# Recognition of a DUF5329 domain by a nanobody

The target was a DUF5329 domain-containing protein from Alcaligenaceae; the sequence used may represent one domain of it. Its site combined a largely hydrophobic helical surface with neighboring loops bearing acidic side chains.

Target sequence: MTLKTCMACAITGLSFVTTAVLAQSAPSQAQGAFAKEAYEIARNMNGLADYCQRKGYIQPGSVEDARKLLPMVESMSPDKSGGDAAEAYGIKGYVLDGTRPPVQLAESELSESEWCQQAAEGWRHWAAQLAR

Starting nanobody: QVQLQESGGGLVQAGGSLRLSCTTSGLFFMFARMSWFRQAPGEEREFVGAIRWGRRTADYADSVKGRFTISRDNAKNTFYLQMNSLKTEDTAVYYCAAAPLSAGNRPEEYLYWGQGTQVTVSS

Predicted structure:
Amino acid sequence: MTLKTCMACAITGLSFVTTAVLAQSAPSQAQGAFAKEAYEIARNMNGLADYCQRKGYIQPGSVEDARKLLPMVESMSPDKSGGDAAEAYGIKGYVLDGTRPPVQLAESELSESEWCQQAAEGWRHWAAQLAR
Amino acid sequence: QVQLQESGGGLVQAGGSLRLSCTTSGLFFMFARMSWFRQAPGEEREFVGAIRWGRRTADYADSVKGRFTISRDNAKNTFYLQMNSLKTEDTAVYYCAAAPLSAGNRPEEYLYWGQGTQVTVSS
């Protein structure tokens, strides 16, 4: 039994593997787009926290809760483009919820006070989970 | 990391009720469209309904409007489907699923799926 026989098997075994790889590229693109959207929404929520606090709807420290959430989502998206615009929308009281155009908080199904208070409760819950 | 786990399926008489639960893990669900789908034997997955963060109302398929109600409990990271006035045609495996907020109602837009829970409605 000679080592030369194993060389031919190795070469033939590699050629057909490359065709299978081409069928899997789409899920990684979709996951990247999902992560980028999550980053933009987290930036939007930071802006909305500022809006809610300026309006007097949420307690001191709720802005810090929202800010604590950003690093986790930020690490998921290498593409940071769109973040400044998303945050600016939040500062002006607009929610990025997947609809177009962005929803003005004053025109949402909830009053602004109700929305801000429910959001702050959610931010506090998740910030506490991250601290553990 | 995104994880979804359904529970609450079972056997029920027509006209009865069930409540399905989808427990979610990870911060990601603040930023996702959460939906229920179902698949009857020999059929494609069918949209049932969805809810977005910060919304009181959910979107529903016409076939379930008025009978099914979607809600969520953010403190428990749980997403519910309350099914009332069940019919034999509601028999299916029910899935919860997650997608970007911009997603619509087609199953191929959803990246994360639970294992499914069987609902069987007897006549």
């Amino acid at each position: 039994m000679t080592l030369k026989t194993c060389m031919a098997c190795a070469i033939t075994g590699l050629s057909f593997v490359t065709t299978a790889v081409l069928a899997q590229s789409a899920p990684s693109q979709a996951q990247g787009a999902f992560a980028k959207e999550a980053y933009e929404i987290a930036r939007n929520m930071n802006g909305l926290a500022d809006y809610c606090q300026r309006k007097g709807y949420i307690q001191p420290g709720s802005v810090e809760d929202a800010r604590k959430l950003l690093p986790m989502v930020e690490s998921m998206s290498p593409d940071k483009s769109g973040g400044d615009a998303a945050e600016a929308y939040g500062i002006k009281g607009y929610v990025l919820d997947g609809t177009r155009p962005p929803v003005q908080l004053a025109e949402s199904e909830l009053s602004e006070s109700e929305w801000c208070q429910q959001a702050a409760e959610g931010w506090r819950h998740w910030a506490a989970q991250l601290a553990r | 990391q995104v994880q979804l786990q359904e529970s609450g399926g079972g056997l029920v008489q027509a006209g009865g009720s069930l409540r399905l639960s989808c427990t979610t893990s990870g911060l990601f669900f603040m930023f996702a469209r959460m939906s229920w789908f179902r698949q009857a034997p020999g059929e494609e997955r069918e949209f049932v309904g969805a809810i977005r963060w910060g919304r009181r109302t959910a979107d529903y398929a016409d076939s379930v409007k008025g009978r099914f109600t979607i809600s969520r409990d953010n403190a428990k990271n749980t997403f519910y489907l309350q099914m009332n006035s069940l019919k034999t045609e509601d028999t299916a495996v029910y899935y919860c699923a997650a997608a970007p907020l911009s997603a619509g109602n087609r199953p191929e837009e959803y990246l994360y799926w639970g294992q499914g829970t069987q609902v069987t409605v007897s006549s």

In the starting complex, the nanobody's CDR1 lay against the helices, CDR2 met target D97, E109 and E114, and CDR3 covered target F34, E37 and I41. Numbering runs sequentially along each chain and follows no antibody scheme. All structures and binding changes were predicted by computation, and none was measured in the laboratory. Each variant was compared with the parent sequence, meaning the best design at that point.

## 1. F31->L, R56->E, S102->I

These substitutions, placed in the parent sequence, shifted predicted binding unfavorably. Binder L31 reached less of the helical surface than phenylalanine had, while I102 kept the backbone hydrogen bond to target E37. Binder E56 lost arginine's salt bridge to target E114 and brought negative charge to an acidic patch, a plausible but unisolated cause. The parent was retained.

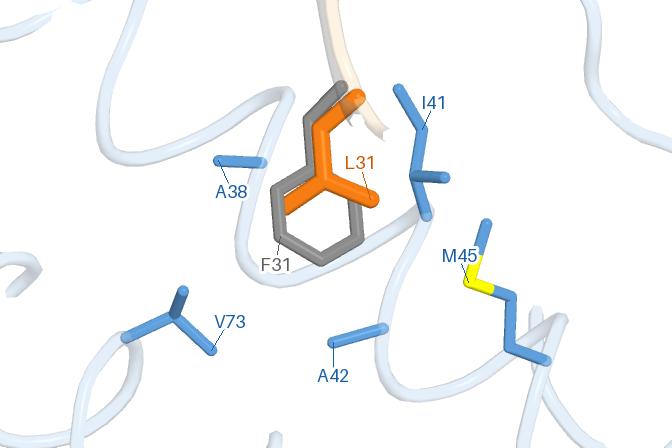
F31->L, with the old side chain in gray, the new in orange, and target A38, I41, A42, M45 and V73 in blue. Throughout, dashed lines are the polar contacts of just the one model drawn; the text counts only contacts that most of the models share.

## 2. P100->Y

P100->Y was predicted to weaken binding and was not kept. The CDR3 proline had rested on target F34. Tyrosine preserved that contact, reached target A33 and hydrogen-bonded to the backbone of target A30 and F34. However, binder F28, A32 and L111 lost contacts, suggesting that the larger ring was accommodated at its neighbors' expense.

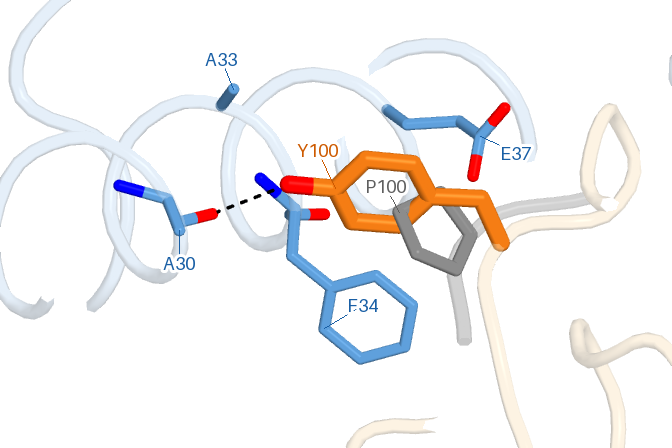
P100->Y beside target A30, A33, F34 and E37.

## 3. F31->L

The computed effect of F31->L alone was to improve binding. This CDR1 leucine gave up target V73 but remained against A38, I41, A42 and M45. Nearby, binder F28 left target M76 and gained L69, W123 and W126, so the smaller hydrophobe may have let the loop settle differently. The variant became the parent. Its result implied that variant 1 had suffered from the accompanying changes at binder position 56, 102 or both.

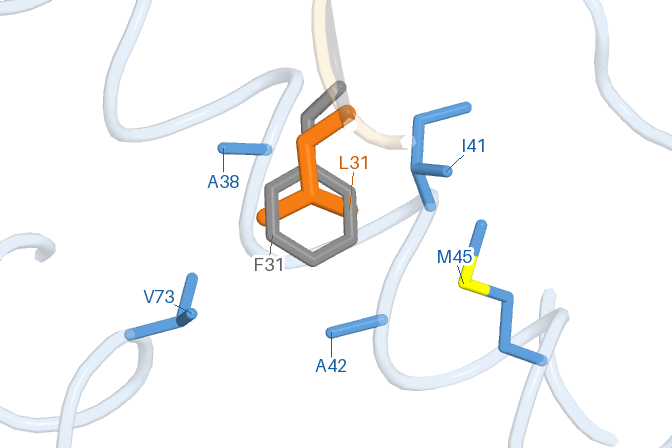
F31->L among target A38, I41, A42, M45 and V73.

## 4. P107->A

Given P107->A, the nanobody was expected to bind about as well as before. Neither residue at this CDR3 position made a persistent contact with the target, consistent with a tolerant position outside the interface. The parent was unchanged.

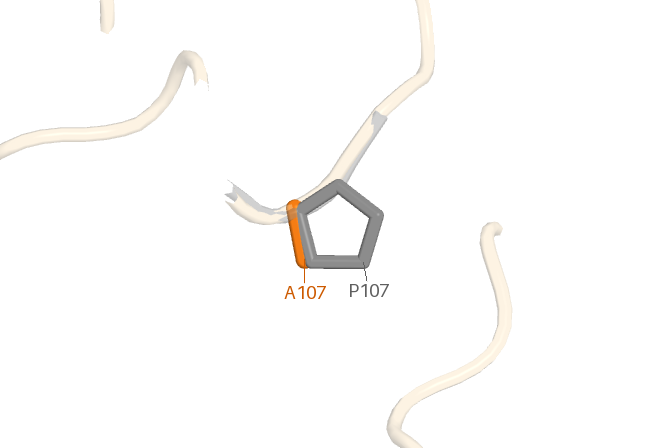
P107->A, with no target residue near enough to be drawn.

## 5. R56->G, P100->S, S102->R

This variant looked like a step backward in the predictions and was set aside. Binder G56 lost arginine's hydrogen bonds to target E109 and its salt bridge to E114. Binder S100 exchanged packing on target F34 for a hydrogen bond to E37. Binder R102 lost serine's bonds to that glutamate and approached the like charge of target R100. Any of these changes could have contributed.

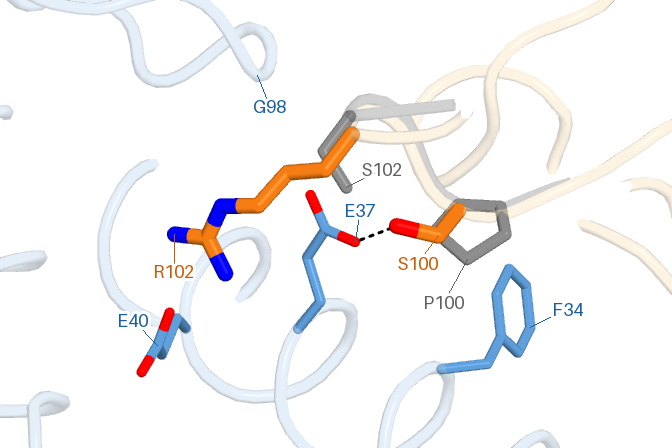
S102->R and P100->S near target F34, E37, E40 and G98.

## 6. L111->P

L111->P, introduced into the parent sequence, left predicted binding roughly where it was. Like leucine, the CDR3 proline lay against target A30, Q31 and F34, while contacts elsewhere were both gained and lost. A different nonpolar shape apparently served this patch equally well, but the substitution was not carried forward.

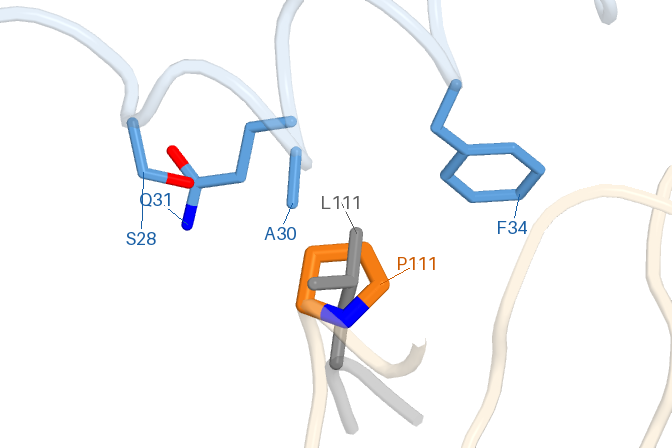
L111->P beside target S28, A30, Q31 and F34.

## 7. G54->W, L101->I, Y112->L

Together, these substitutions were predicted to weaken binding. Binder W54 added contacts with target V95, D97 and W115, and I101 preserved leucine's contacts. Binder L112, however, only grazed target F34, against which tyrosine had packed, and binder R56 lost a hydrogen bond to the backbone of target E109. Lost aromatic packing or a disturbed CDR2 may have outweighed the additions. The parent stood.

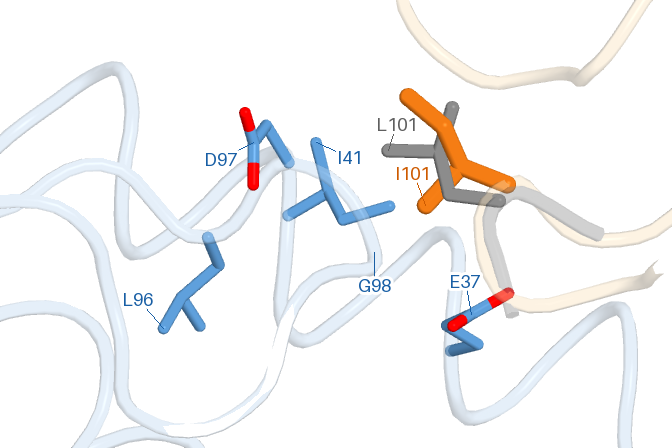
L101->I among target E37, I41, L96, D97 and G98.

## 8. G26->L, T57->H, P100->T

The modelled effect of this combination was to reduce binding, and it was dropped. Binder L26 reached target M72, W126 and L130, where glycine had made almost no contact, but binder F28 lost its hold on target L69, W123 and W126. Binder H57 forfeited threonine's hydrogen bonds to target E109, while T100 still touched target F34. The new CDR1 packing seemed to displace existing packing.

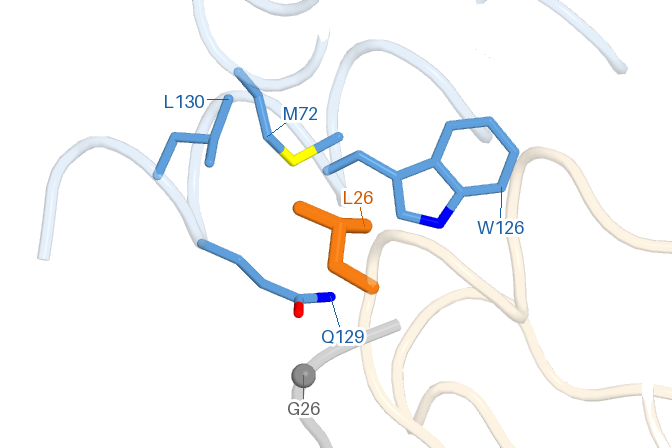
G26->L near target M72, W126, Q129 and L130, with the old binder laid onto the new pose.

## 9. M30->F, P100->S, S102->R

With these substitutions, the nanobody was expected to bind less well. Binder F30 kept target G122 and W123 and gained L69, but lost methionine's contacts with M45 and A119. As in variant 5, binder S100 left target F34 and R102 gave up the bonds to target E37. The recurrence cast suspicion on this CDR3 pair without separating its members. Nothing was carried forward.

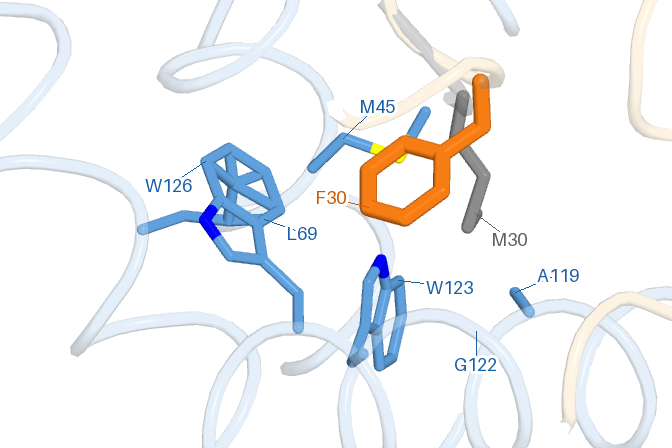
M30->F among target M45, L69, A119, G122, W123 and W126.

## 10. L101->W

L101->W, placed in the parent sequence, shifted predicted binding sharply downward and was discarded. Tryptophan retained leucine's backbone bond to target E37 and its contacts with I41 and D97, and added L96. Binder L31 lost target A38. These modest changes did not explain so large a decline, although the indole may have been too bulky for the space between helix and loop.

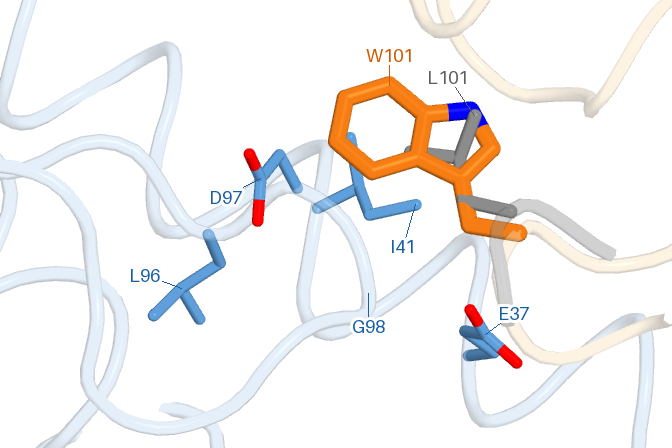
L101->W among target E37, I41, L96, D97 and G98.

## 11. F28->P, T57->S, P107->A

This set was predicted to strengthen binding and became the parent. Binder F28 had spread across target M45, L69, G122, W123 and W126, whereas proline touched only M72 and W126. Binder S57 preserved the hydrogen bonds to target E109, and framework R72 gained one to target Q118. Proline may have restrained CDR1 in a useful shape, but its contribution was not isolated. P107->A alone had been neutral.

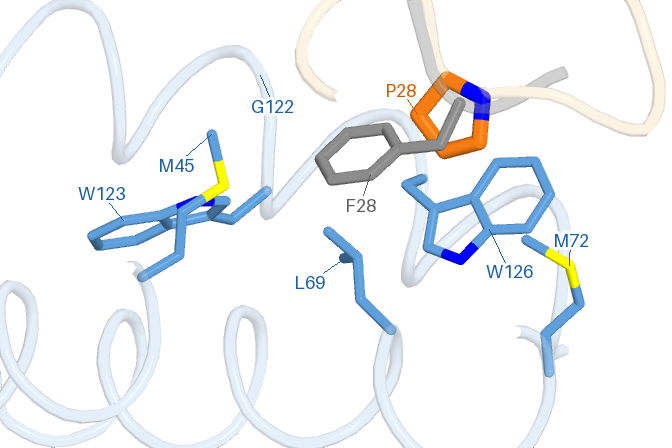
F28->P near target M45, L69, M72, G122, W123 and W126.

## 12. A32->Y, M34->I, A103->G

The computed effect of these substitutions was to improve binding, and all entered the parent sequence. Binder Y32 offered an aromatic ring to target F34 in place of alanine's methyl group. Binder positions 34 and 103 made no lasting target contact before or after. Framework V2 gained target F34, and binder L27 gained target M72 and V73, though some other contacts lapsed. Fuller enclosure of target F34 was one possible explanation, and indirect effects on loop shape were another.

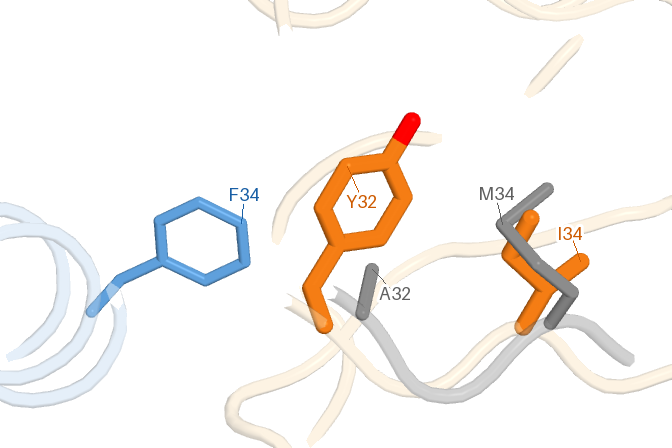
A32->Y and M34->I with target F34.

## 13. L31->E, G54->S, L111->S

Given these substitutions, the nanobody was expected to bind far less well. Binder E31 set a carboxylate against nonpolar target A38 and I41, probably at a cost in desolvation. Binder S111 lost leucine's contacts with target A30, Q31 and F34. A new hydrogen bond from binder S54 to target D97 evidently did not compensate, and the parent was retained.

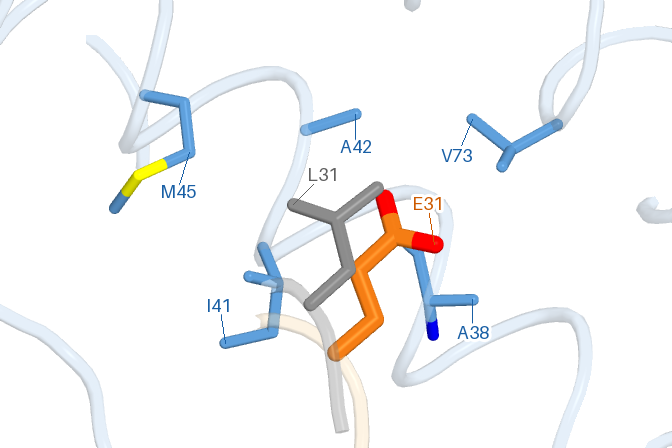
L31->E among target A38, I41, A42, M45 and V73.

## 14. L31->R, Y32->R, Y112->F

This variant looked like a large step backward in predicted binding and was rejected. In the parent, binder L31 had touched target I41 and A42, and both tyrosines had touched target F34. The variant could not be placed reliably, so its contacts were unknown. Charged arginines would be expected to suit this hydrophobic surface poorly.

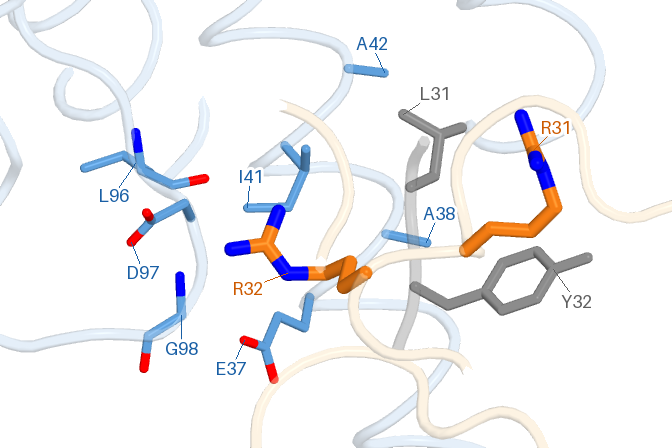
Y32->R and L31->R, laid onto the earlier design's pose, near target E37, A38, I41, A42 and D97.

## 15. L27->V, R56->D, L111->E

Introduced into the parent sequence, these substitutions lowered predicted binding greatly. The shorter binder V27 scarcely reached the helix where leucine had met target M72, V73 and M76. Binder D56 kept only its backbone bond to target E109, losing the salt bridge to E114, and binder E111 retained only target F34. Reduced packing and charge reversal may both have mattered. The parent was kept.

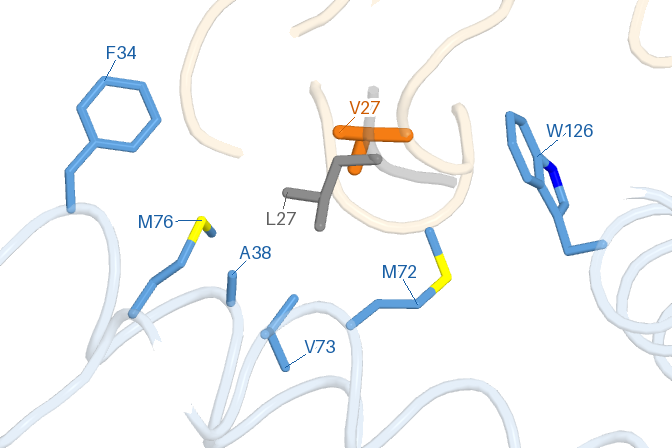
L27->V near target F34, A38, M72, V73, M76 and W126.

## 16. L101->T, L111->Y, Y112->S

These CDR3 substitutions were predicted to weaken binding and were not adopted. Binder T101 hydrogen-bonded to target E37 and stayed against I41, but lost D97. Binder Y111 kept target F34 without A30 or Q31, and binder S112 lost tyrosine's contact with that same ring. Added polar bonding apparently did not make up for the lost packing.

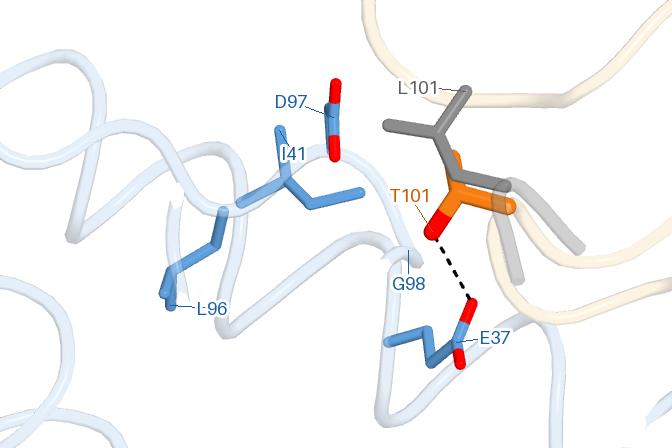
L101->T among target E37, I41, L96, D97 and G98.

## 17. P28->H, R55->N, L101->N

The modelled effect of this variant was to reduce binding severely, so the parent stood. Binder H28 added target M45 to proline's contacts. Binder N55 touched target W115 but lost arginine's salt bridge to D97 and hydrogen bond to T99, while binder N101 no longer met target I41. The nanobody also shifted on the target, which made individual effects harder to assign.

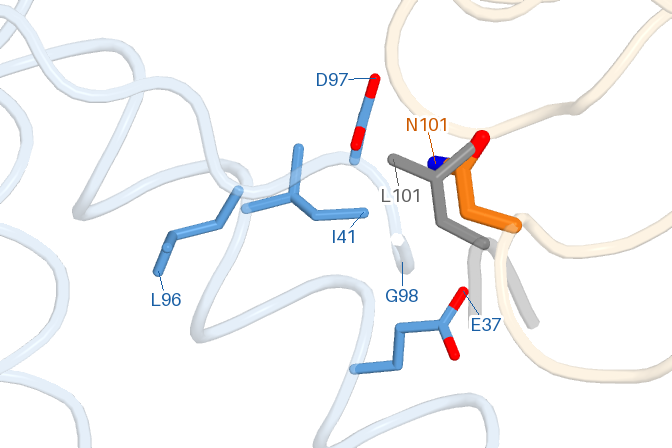
L101->N among target E37, I41, L96, D97 and G98.

## The resulting design and the target's preferences

The best design was variant 12, which carried F28->P, F31->L, A32->Y, M34->I, T57->S, A103->G and P107->A. It was predicted to bind far better than the starting nanobody, with a confidently modelled interface.

Final sequence: QVQLQESGGGLVQAGGSLRLSCTTSGLPFMLYRISWFRQAPGEEREFVGAIRWGRRSADYADSVKGRFTISRDNAKNTFYLQMNSLKTEDTAVYYCAAAPLSGGNRAEEYLYWGQGTQVTVSS

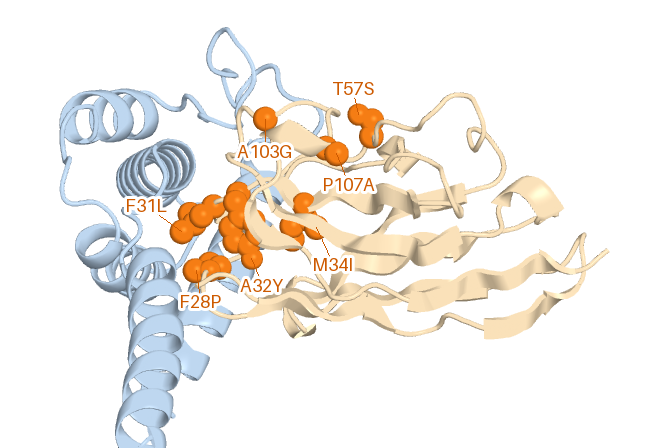
The final complex, with the target in pale blue, the binder in pale orange and side chains differing from the start as orange spheres.

On the helices, the predictions favored nonpolar side chains of suitable size. Leucine at binder position 31, against target I41 and A42, was the only substitution shown to help on its own. Binder L27, P28, M30 and W53 covered the adjoining surface, and binder V2, Y32, P100, L111 and Y112 surrounded target F34, with proline tolerated at 111. At binder position 101, between target I41 and D97, no variant lacking leucine matched its parent.

At the acidic patches, the predictions favored positive charge and small hydrogen-bonding groups. Binder R55 and R56 paired with target D97 and E114, serine or threonine at binder position 57 bonded to target E109, and binder S102 bonded to target E37.

The predictions disfavored tyrosine at binder position 100 and especially tryptophan at 101, each tested alone. Less directly, the combined variants argued against charge at 31, loss of the arginines at 55 and 56, arginine at 102, and small polar or acidic residues around target F34. A substitution that added contacts of its own often belonged to a poorer variant, so the contacts lost by its neighbors deserved equal attention.